# Side-chain swaps in an antibody Fv against a Promicromonospora heavy-metal-associated domain

The target is a heavy-metal-associated domain-containing protein from Promicromonospora: MRTTELYVNTGTCEHCRRALFTELSAVPGVWRVRIDATSGLVTFRTLSPVDRTRVETAVTDAGFEVRAWR

The starting Fv, numbered sequentially along each chain: VH: EVQLVESGAEVKKPGASVKVSCKASGYGVGFARIHWVRQAPGQRLEWMGWILLGFTGLKYSQKFQDRVTITRDTSASTAYMELSSLRSEDTAIYYCARDDLGYDEEGGTYYYSPFAYWGQGTLVTVSS VL: QSALTQPASVSGSPGQSITISCTGTSSDIGVFDLVSWFQQHPGKAPKLMLYDVSKRPSGVSSRFSGSKSGNTASLTISGLQAEDEADYYCSSRTSDNTYVFGGGTKLTVL

Computed backbone of the complex, before any changes:
């Protein structure tokens, strides 16, 4: 069980962050998505290393940009 | 405020299909999954699948995937479940249920409460 | 894939505490903290009582609590009341974003 972290763009509306949560939560194996509006830190739980391409697709589909992975 | 209103009861013959609608309203309806769950008389709940009304997302139960089709009309905030090749054992109440997407201020996180709101149920009777 | 396992029935007297178990596998309950519990009175739709193992929705009495150990989740009802007599179901999310329900437990209040 792992916590995965990445940063997205900031200055986003609450409606936009709900969309991000919805898109990320739909990615297989992802749960407990957290979004810090101030820092742009996004964290979530997985059992194994997540497919970064699927996560990046979910982020861009929600209208966000991936700034960095940790 | 959140409401799920299902279409009326149906009587069908074996081999036919049935399509049940679930009109959803209330705050956050576009972000929530709409689940379909059935219950035969005196039997357990069986999960059939879910669909997102406002986003791409659709999952089926392995048990039902060959006979069930779940669709939506986003502009009408309505989900549909169609079950084909009906048999007598498909006699059941068919529920739609909606997640609640909440925000936990103490933890600073969003969360789903799955199946937080339920429709009134649609009785489908399959008899010859 | 398989239903979660619950006891068929449980009984208790008013004022007692009772516990209903829900046993899954390492592919659902054993790995996720995504267990929900539902109460269903005859002729009614199920009502969500707990989610995320132990969290209560607004309006649900603190008499209802939940826990998890290994592959088994538990619902505990303290201060048992006559209106608690109902069927109780657990559910769990899986890694592929599907759901499974338990077989249900009939709670009788004697």
């Amino acid at each position: 069980m792992r916590t995965t972290e990445l940063y997205v763009n900031t200055g986003t509306c609450e409606h936009c962050r709900r969309a991000l949560f919805t898109e990320l939560s739909a990615v297989p194996g992802v749960w407990r998505v957290r979004i810090d509006a101030t820092s742009g830190l996004v964290t979530f739980r997985t059992l194994s290393p997540v497919d970064r391409t699927r996560v990046e697709t979910a982020v861009t589909d929600a209208g966000f940009e991936v700034r960095a992975w940790r | 405020e959140v409401q799920l209103v299902e279409s009326g009861a149906e009587v069908k013959k074996p081999g036919a299909s049935v399509k049940v609608s679930c009109k959803a309203s209330g705050y956050g309806v576009g972000f929530a999954r709409i689940h379909w769950v059935r219950q035969a008389p005196g039997q357990r709940l069986e999960w059939m699948g879910w669909i997102l009304l406002g986003f791409t997302g659709l999952k089926y139960s392995q048990k039902f995937q060959d006979r069930v089709t779940i669709t939506r009309d986003t502009s009408a905030s309505t989900a549909y479940m169609e079950l084909s090749s009906l048999r007598s054992e498909d006699t059941a109440i068919y529920y739609c249920a909606r997640d609640d997407l909440g925000y936990d201020e103490e933890g600073g996180t969003y969360y789903y409460s799955p199946f937080a709101y339920w429709g009134q149920g649609t009785l489908v009777t399959v008899s010859s | 894939q398989s239903a979660l396992t619950q006891p068929a029935s449980v009984s208790g007297s008013p004022g007692q505490s009772i516990t209903i178990s829900c046993t899954g596998t390492s592919s659902d309950i054993g790995v996720f903290d995504l267990v929900s519990w539902f109460q269903q009175h005859p002729g009614k739709a199920p009502k969500l009582m707990l989610y995320d193992v132990s969290k209560r929705p607004s309006g649900v009495s603190s008499r209802f609590s939940g826990s998890k150990s290994g592959n088994t989740a538990s619902l505990t009802i303290s201060g048992l009341q006559a209106e608690d007599e109902a069927d109780y179901y657990c559910s769990s999310r899986t890694s592929d974003n599907t759901y499974v329900f338990g077989g249900g437990t009939k709670l009788t209040v004697l």

Nothing here is measured in a lab: the structures and the effect of every swap are computed predictions.

## The heavy-chain loops and the target helix

With heavy-chain Leu101Asp, predicted binding appears greatly diminished. Leu101, in CDR-H3, packs against the target's Phe21 and hydrogen-bonds to Arg18 through its backbone. The variant has no reliable pose, so its contacts are unknown. A carboxylate is probably a poor partner for the Phe21 ring, even with an arginine nearby.

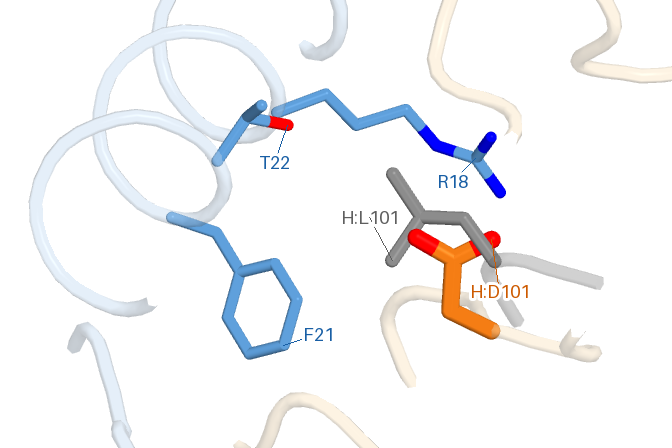
Heavy-chain Leu101Asp near target Arg18, Phe21 and Thr22, with the old side chain gray, the new one orange and target residues blue. These views use one predicted model apiece and draw its polar contacts as dashes; the text counts only contacts that most of the models share.

For heavy-chain Phe55Asp, the predicted call is much worse. Phe55, in CDR-H2, lies across the target's helical Ala19, Thr22 and Glu23, while the Asp variant cannot be placed with confidence. Asp likely gives up nonpolar coverage and brings a negative charge close to Glu23.

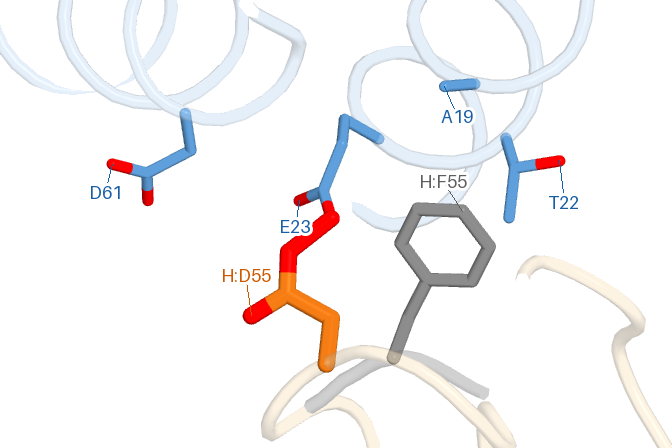
Heavy-chain Phe55Asp with target Ala19, Thr22, Glu23 and Asp61.

The heavy-chain Leu101Tyr + light-chain Asp52Phe variant is predicted to bind far more weakly than the best design so far, still the starting Fv. No dependable pose emerges. Tyr may crowd the target's Phe21, and Phe cannot keep the salt bridge from CDR-L2 Asp52 to the target's Arg32. Either could be responsible.

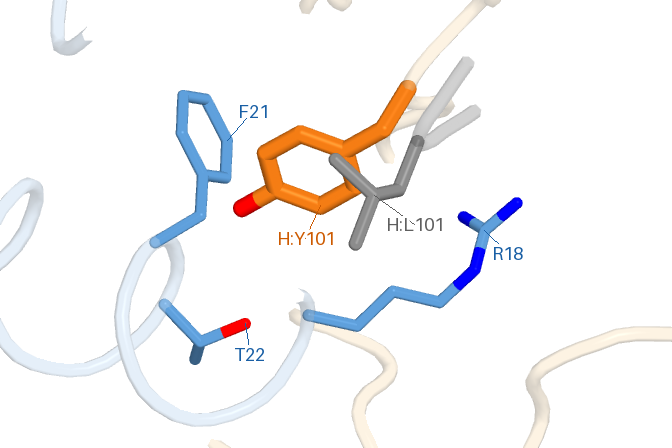
Heavy-chain Leu101Tyr, overlaid on the earlier design's pose, with target Arg18, Phe21 and Thr22.

With heavy-chain Tyr110Val + light-chain Val31Ile, binding is expected to drop sharply. Tyr110, in CDR-H3, touches the target's Glu14, Arg17, Arg18 and Phe21 and hydrogen-bonds to Glu14. Val31, in CDR-L1, touches the target's Leu47. The new pose is uncertain. Losing the ring seems the bigger change, but this pair cannot separate the two.

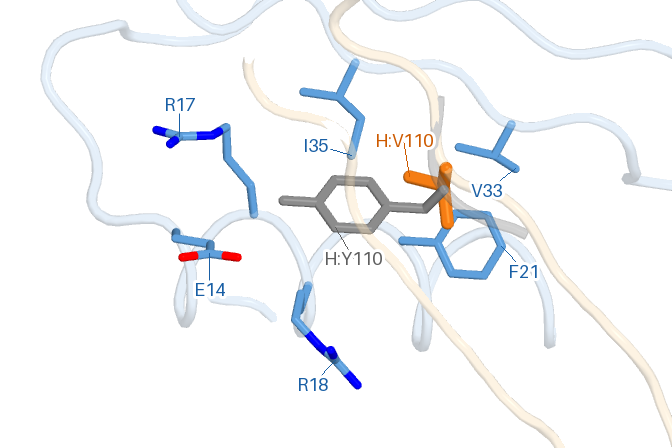
Heavy-chain Tyr110Val with target Glu14, Arg17, Arg18, Phe21, Val33 and Ile35.

The binder with heavy-chain Leu52Phe is predicted to hold the target much less tightly. Leu52, in CDR-H2, rests on the target's Thr22, and the Phe version has no trustworthy pose. Both are hydrophobic, so the trouble is probably size or shape.

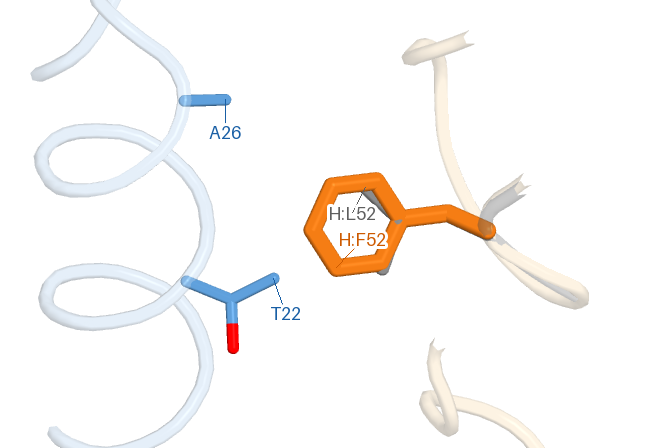
Heavy-chain Leu52Phe, overlaid on the earlier design's pose, with target Thr22 and Ala26.

Heavy-chain Leu52Val + Tyr110Glu + light-chain Phe32Ser looks like a far worse binder in the prediction. Its pose is unresolved. The swaps shorten the side chain on the target's Thr22, put an acid near its Glu14, and remove a CDR-L1 ring from its Trp31. Any of them could hurt, and the starting design stays.

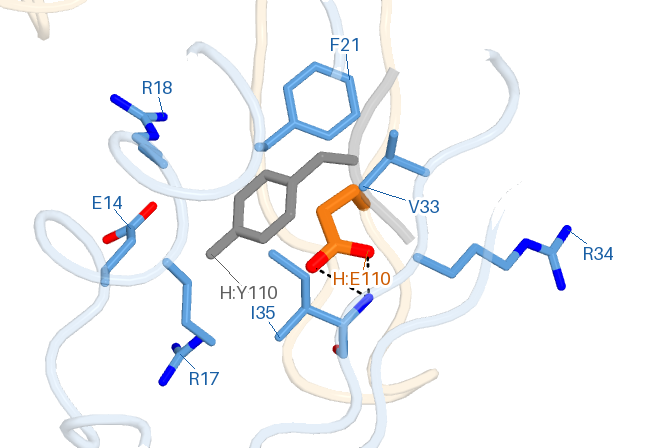
Heavy-chain Tyr110Glu with target Glu14, Arg17, Arg18, Phe21, Val33, Arg34 and Ile35.

## Around the target's Arg18 and Phe21

In the presence of heavy-chain Gly28Leu + Tyr112Met, predicted binding appears enhanced. Gly28, in CDR-H1, has no steady contact, whereas Leu reaches the target's Arg18. Met112, in CDR-H3, packs against Phe21 as Tyr did. Heavy-chain Gly107 gains a backbone hydrogen bond to the target's Arg34, while Leu101 loses its bond to Arg18. The added packing is a plausible cause, though neither swap is tested alone. Both carry forward.

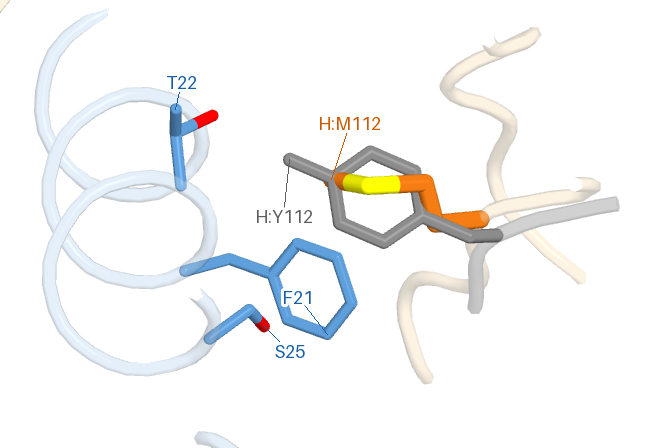
Heavy-chain Tyr112Met with target Phe21, Thr22 and Ser25.

Heavy-chain Phe55Pro gets a predicted call of much worse. The ring covering the target's Ala19, Thr22 and Glu23 is gone, and no convincing pose remains. Pro is nonpolar but short, and it may also distort the loop.

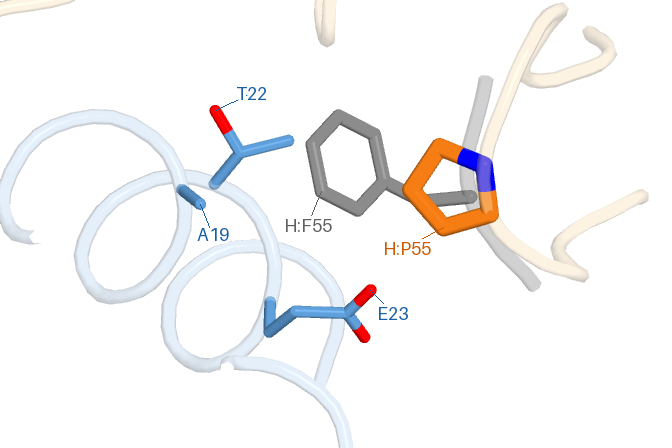
Heavy-chain Phe55Pro with target Ala19, Thr22 and Glu23.

The heavy-chain Tyr110Ser variant is expected to show far weaker binding than the best design so far. Tyr110 now packs against the target's Arg17, Arg18 and Phe21, while the Ser variant has no reliable placement. Ser keeps a hydroxyl but drops the ring, which suggests that the broad surface is what matters.

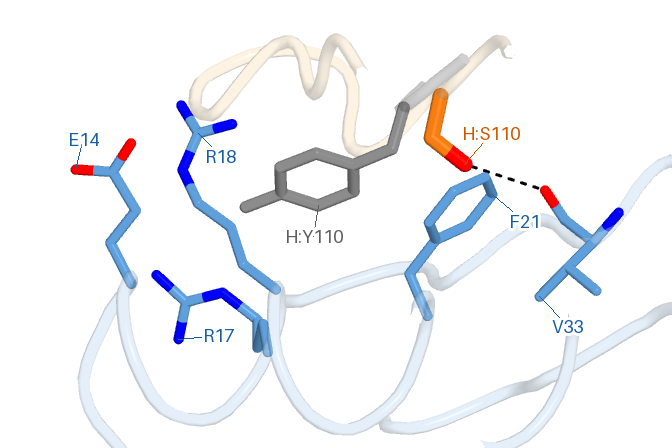
Heavy-chain Tyr110Ser with target Glu14, Arg17, Arg18, Phe21 and Val33.

With heavy-chain Phe55Leu + light-chain Asp96Gly, binding is expected to stay about level. Leu keeps the target's Ala19 and Thr22 but loses Glu23, which heavy-chain Thr56 picks up through a backbone hydrogen bond. Position 96, in CDR-L3, only grazes the target's Pro28 either way. Light-chain Arg93 gains a hydrogen bond to the target's Ser25 backbone, and Asn97 packs against Ala26. A sizeable aliphatic side chain seems tolerable at 55, at least in this pairing. Neither swap is kept.

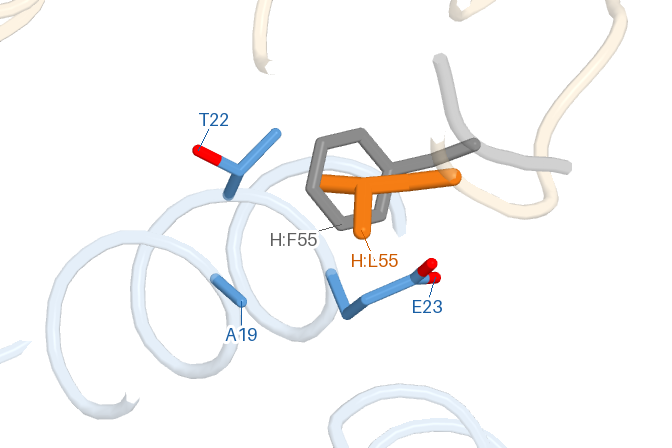
Heavy-chain Phe55Leu with target Ala19, Thr22 and Glu23.

The binder with heavy-chain Tyr110Phe is predicted to hold the target more tightly. Phe keeps Arg17, Arg18 and Phe21 and adds packing against Glu14, while heavy-chain Leu101 gains contact with Arg18. Tyr's original hydrogen bond to Glu14 is already absent in the best design so far, so removing the hydroxyl probably costs little and lets the ring settle better. Phe110 carries forward.

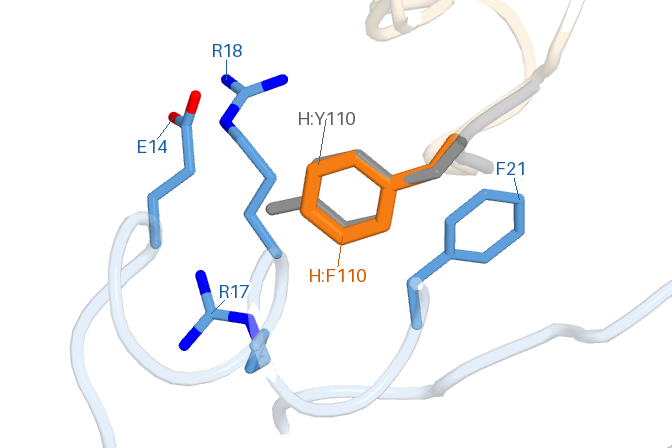
Heavy-chain Tyr110Phe with target Glu14, Arg17, Arg18 and Phe21.

## CDR-L3, the target's 28–31 loop and nearby heavy-chain contacts

Heavy-chain Leu101Tyr + light-chain Arg93Val looks like a much worse binder in the prediction. Where Leu packs against the target's Arg18 and Phe21, Tyr only brushes Arg18 and Thr22. Val93, in CDR-L3, loses Arg's hydrogen bond to the target's Val30 backbone and makes no steady contact. The hydrogen bonds from light-chain Ser95 and Asn97 to the target's Gly29 and Ala26 also go. Both regions loosen, so the blame cannot be assigned to one swap.

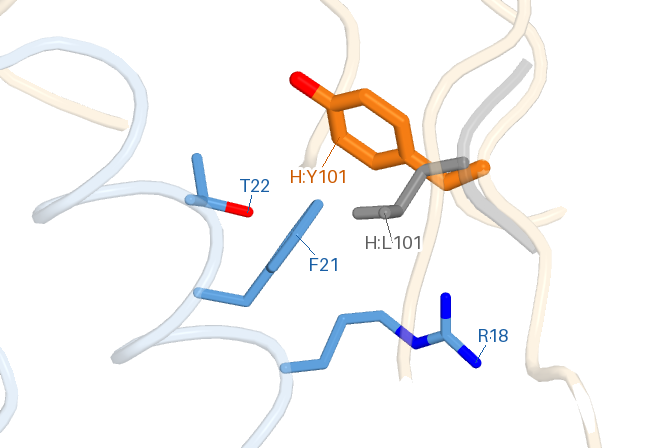
Heavy-chain Leu101Tyr with target Arg18, Phe21 and Thr22.

With heavy-chain Tyr27Gln + Met112Tyr + light-chain Arg93Tyr, predicted binding appears enhanced. Gln27, in CDR-H1, gives up a faint contact with the target's Arg18. The restored Tyr112 touches Ser25 as well as Phe21. Tyr93 trades the hydrogen bond to Val30 for packing against the target's Trp31. Light-chain Asp33 loses a salt bridge to the target's Arg32, and Ser95 loses its bond to Gly29. Aromatic packing may outweigh those polar losses, but no swap is isolated. All three carry forward.

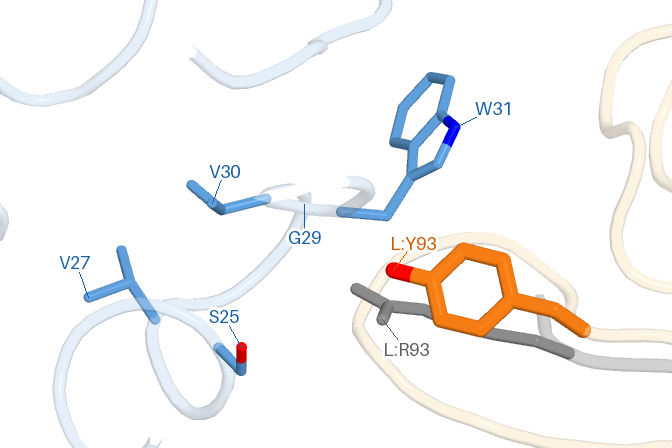
Light-chain Arg93Tyr with target Ser25, Val27, Gly29, Val30 and Trp31.

For heavy-chain Phe110Val, the predicted call is much worse. Val still touches the target's Arg18 and Phe21 but no longer reaches Glu14 or Arg17. Being hydrophobic is apparently not enough here: the side chain also has to span the patch.

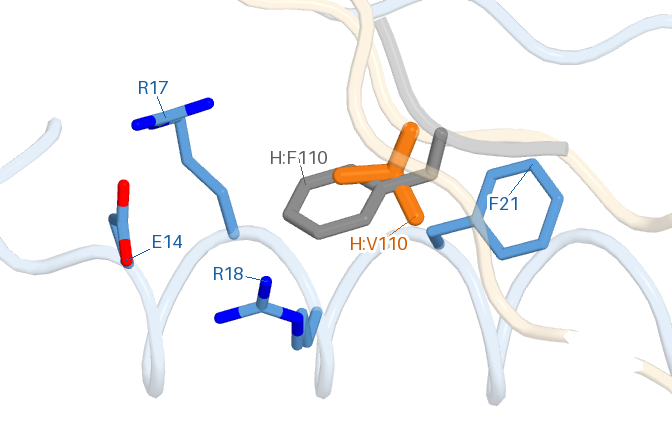
Heavy-chain Phe110Val with target Glu14, Arg17, Arg18 and Phe21.

The heavy-chain Arg33Lys + light-chain Asn97Asp variant is predicted to show stronger binding than the best design so far. Arg33, in CDR-H1, just grazes the target's Ser25, and Lys has no steady contact. Asn97 hydrogen-bonds to the target backbone at Ser25, Ala26 and Val27, whereas Asp packs against Pro28 and bonds to the Gly29 backbone. A carboxylate can accept a hydrogen bond from a backbone NH, which may explain the shift, though the contacts alone do not explain the gain. Both swaps are kept.

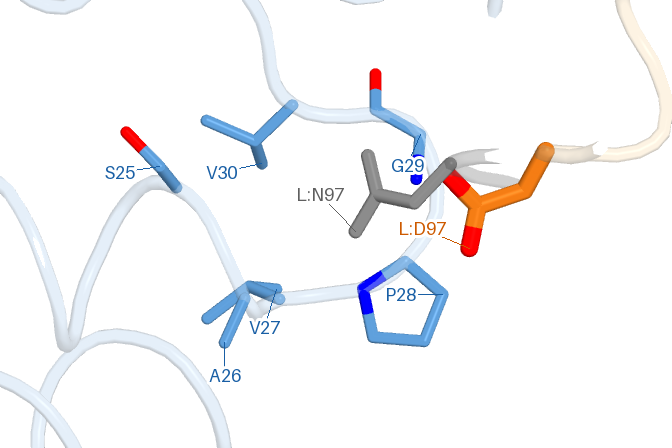
Light-chain Asn97Asp with target Ser25, Ala26, Val27, Pro28, Gly29 and Val30.

## The whole interface

The best design overall carries heavy-chain Tyr27Gln + Gly28Leu + Arg33Lys + Tyr110Phe and light-chain Arg93Tyr + Asn97Asp. It has a confidently modelled interface and is predicted to bind far better than the start.

Its sequence is: VH: EVQLVESGAEVKKPGASVKVSCKASGQLVGFAKIHWVRQAPGQRLEWMGWILLGFTGLKYSQKFQDRVTITRDTSASTAYMELSSLRSEDTAIYYCARDDLGYDEEGGTFYYSPFAYWGQGTLVTVSS VL: QSALTQPASVSGSPGQSITISCTGTSSDIGVFDLVSWFQQHPGKAPKLMLYDVSKRPSGVSSRFSGSKSGNTASLTISGLQAEDEADYYCSSYTSDDTYVFGGGTKLTVL

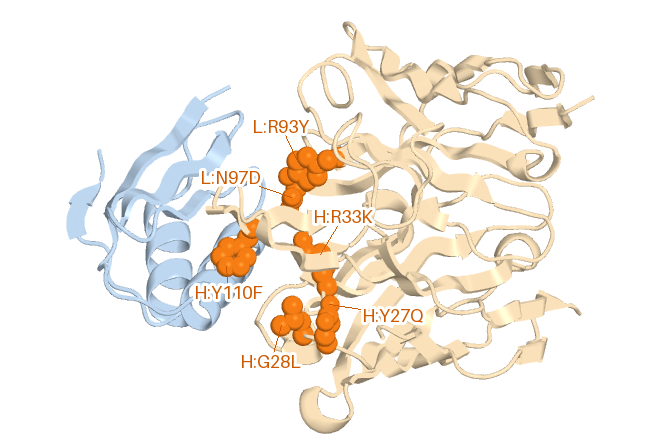
The final complex, with the target pale blue, the binder pale orange and side chains that differ from the start as orange spheres.

The predictions favor well-fitted nonpolar side chains along the target helix from Glu14 to Ala26. Heavy-chain 110 wants an aromatic ring spanning Glu14, Arg17, Arg18 and Phe21, with Phe ahead of Tyr. Leu suits heavy-chain 101 beside Phe21 and 52 on Thr22, while 55 takes Phe, or possibly Leu, over Ala19 and Thr22. Heavy-chain Leu28 on Arg18 and Tyr112 on Phe21 belong to favored combinations.

On the light chain, Phe32 and Leu34 cover the target's Trp31, and Asp97 meets Pro28 and Gly29. Asp97 and Tyr93 are supported only alongside other swaps, and Tyr93's contact with Trp31 is not among the final ones.

On the heavy chain, the predictions argue against Asp at 55 or 101, Pro at 55, small side chains at 110, and Phe at 52. Tyr at 101 is also suspect, although it is never tested alone.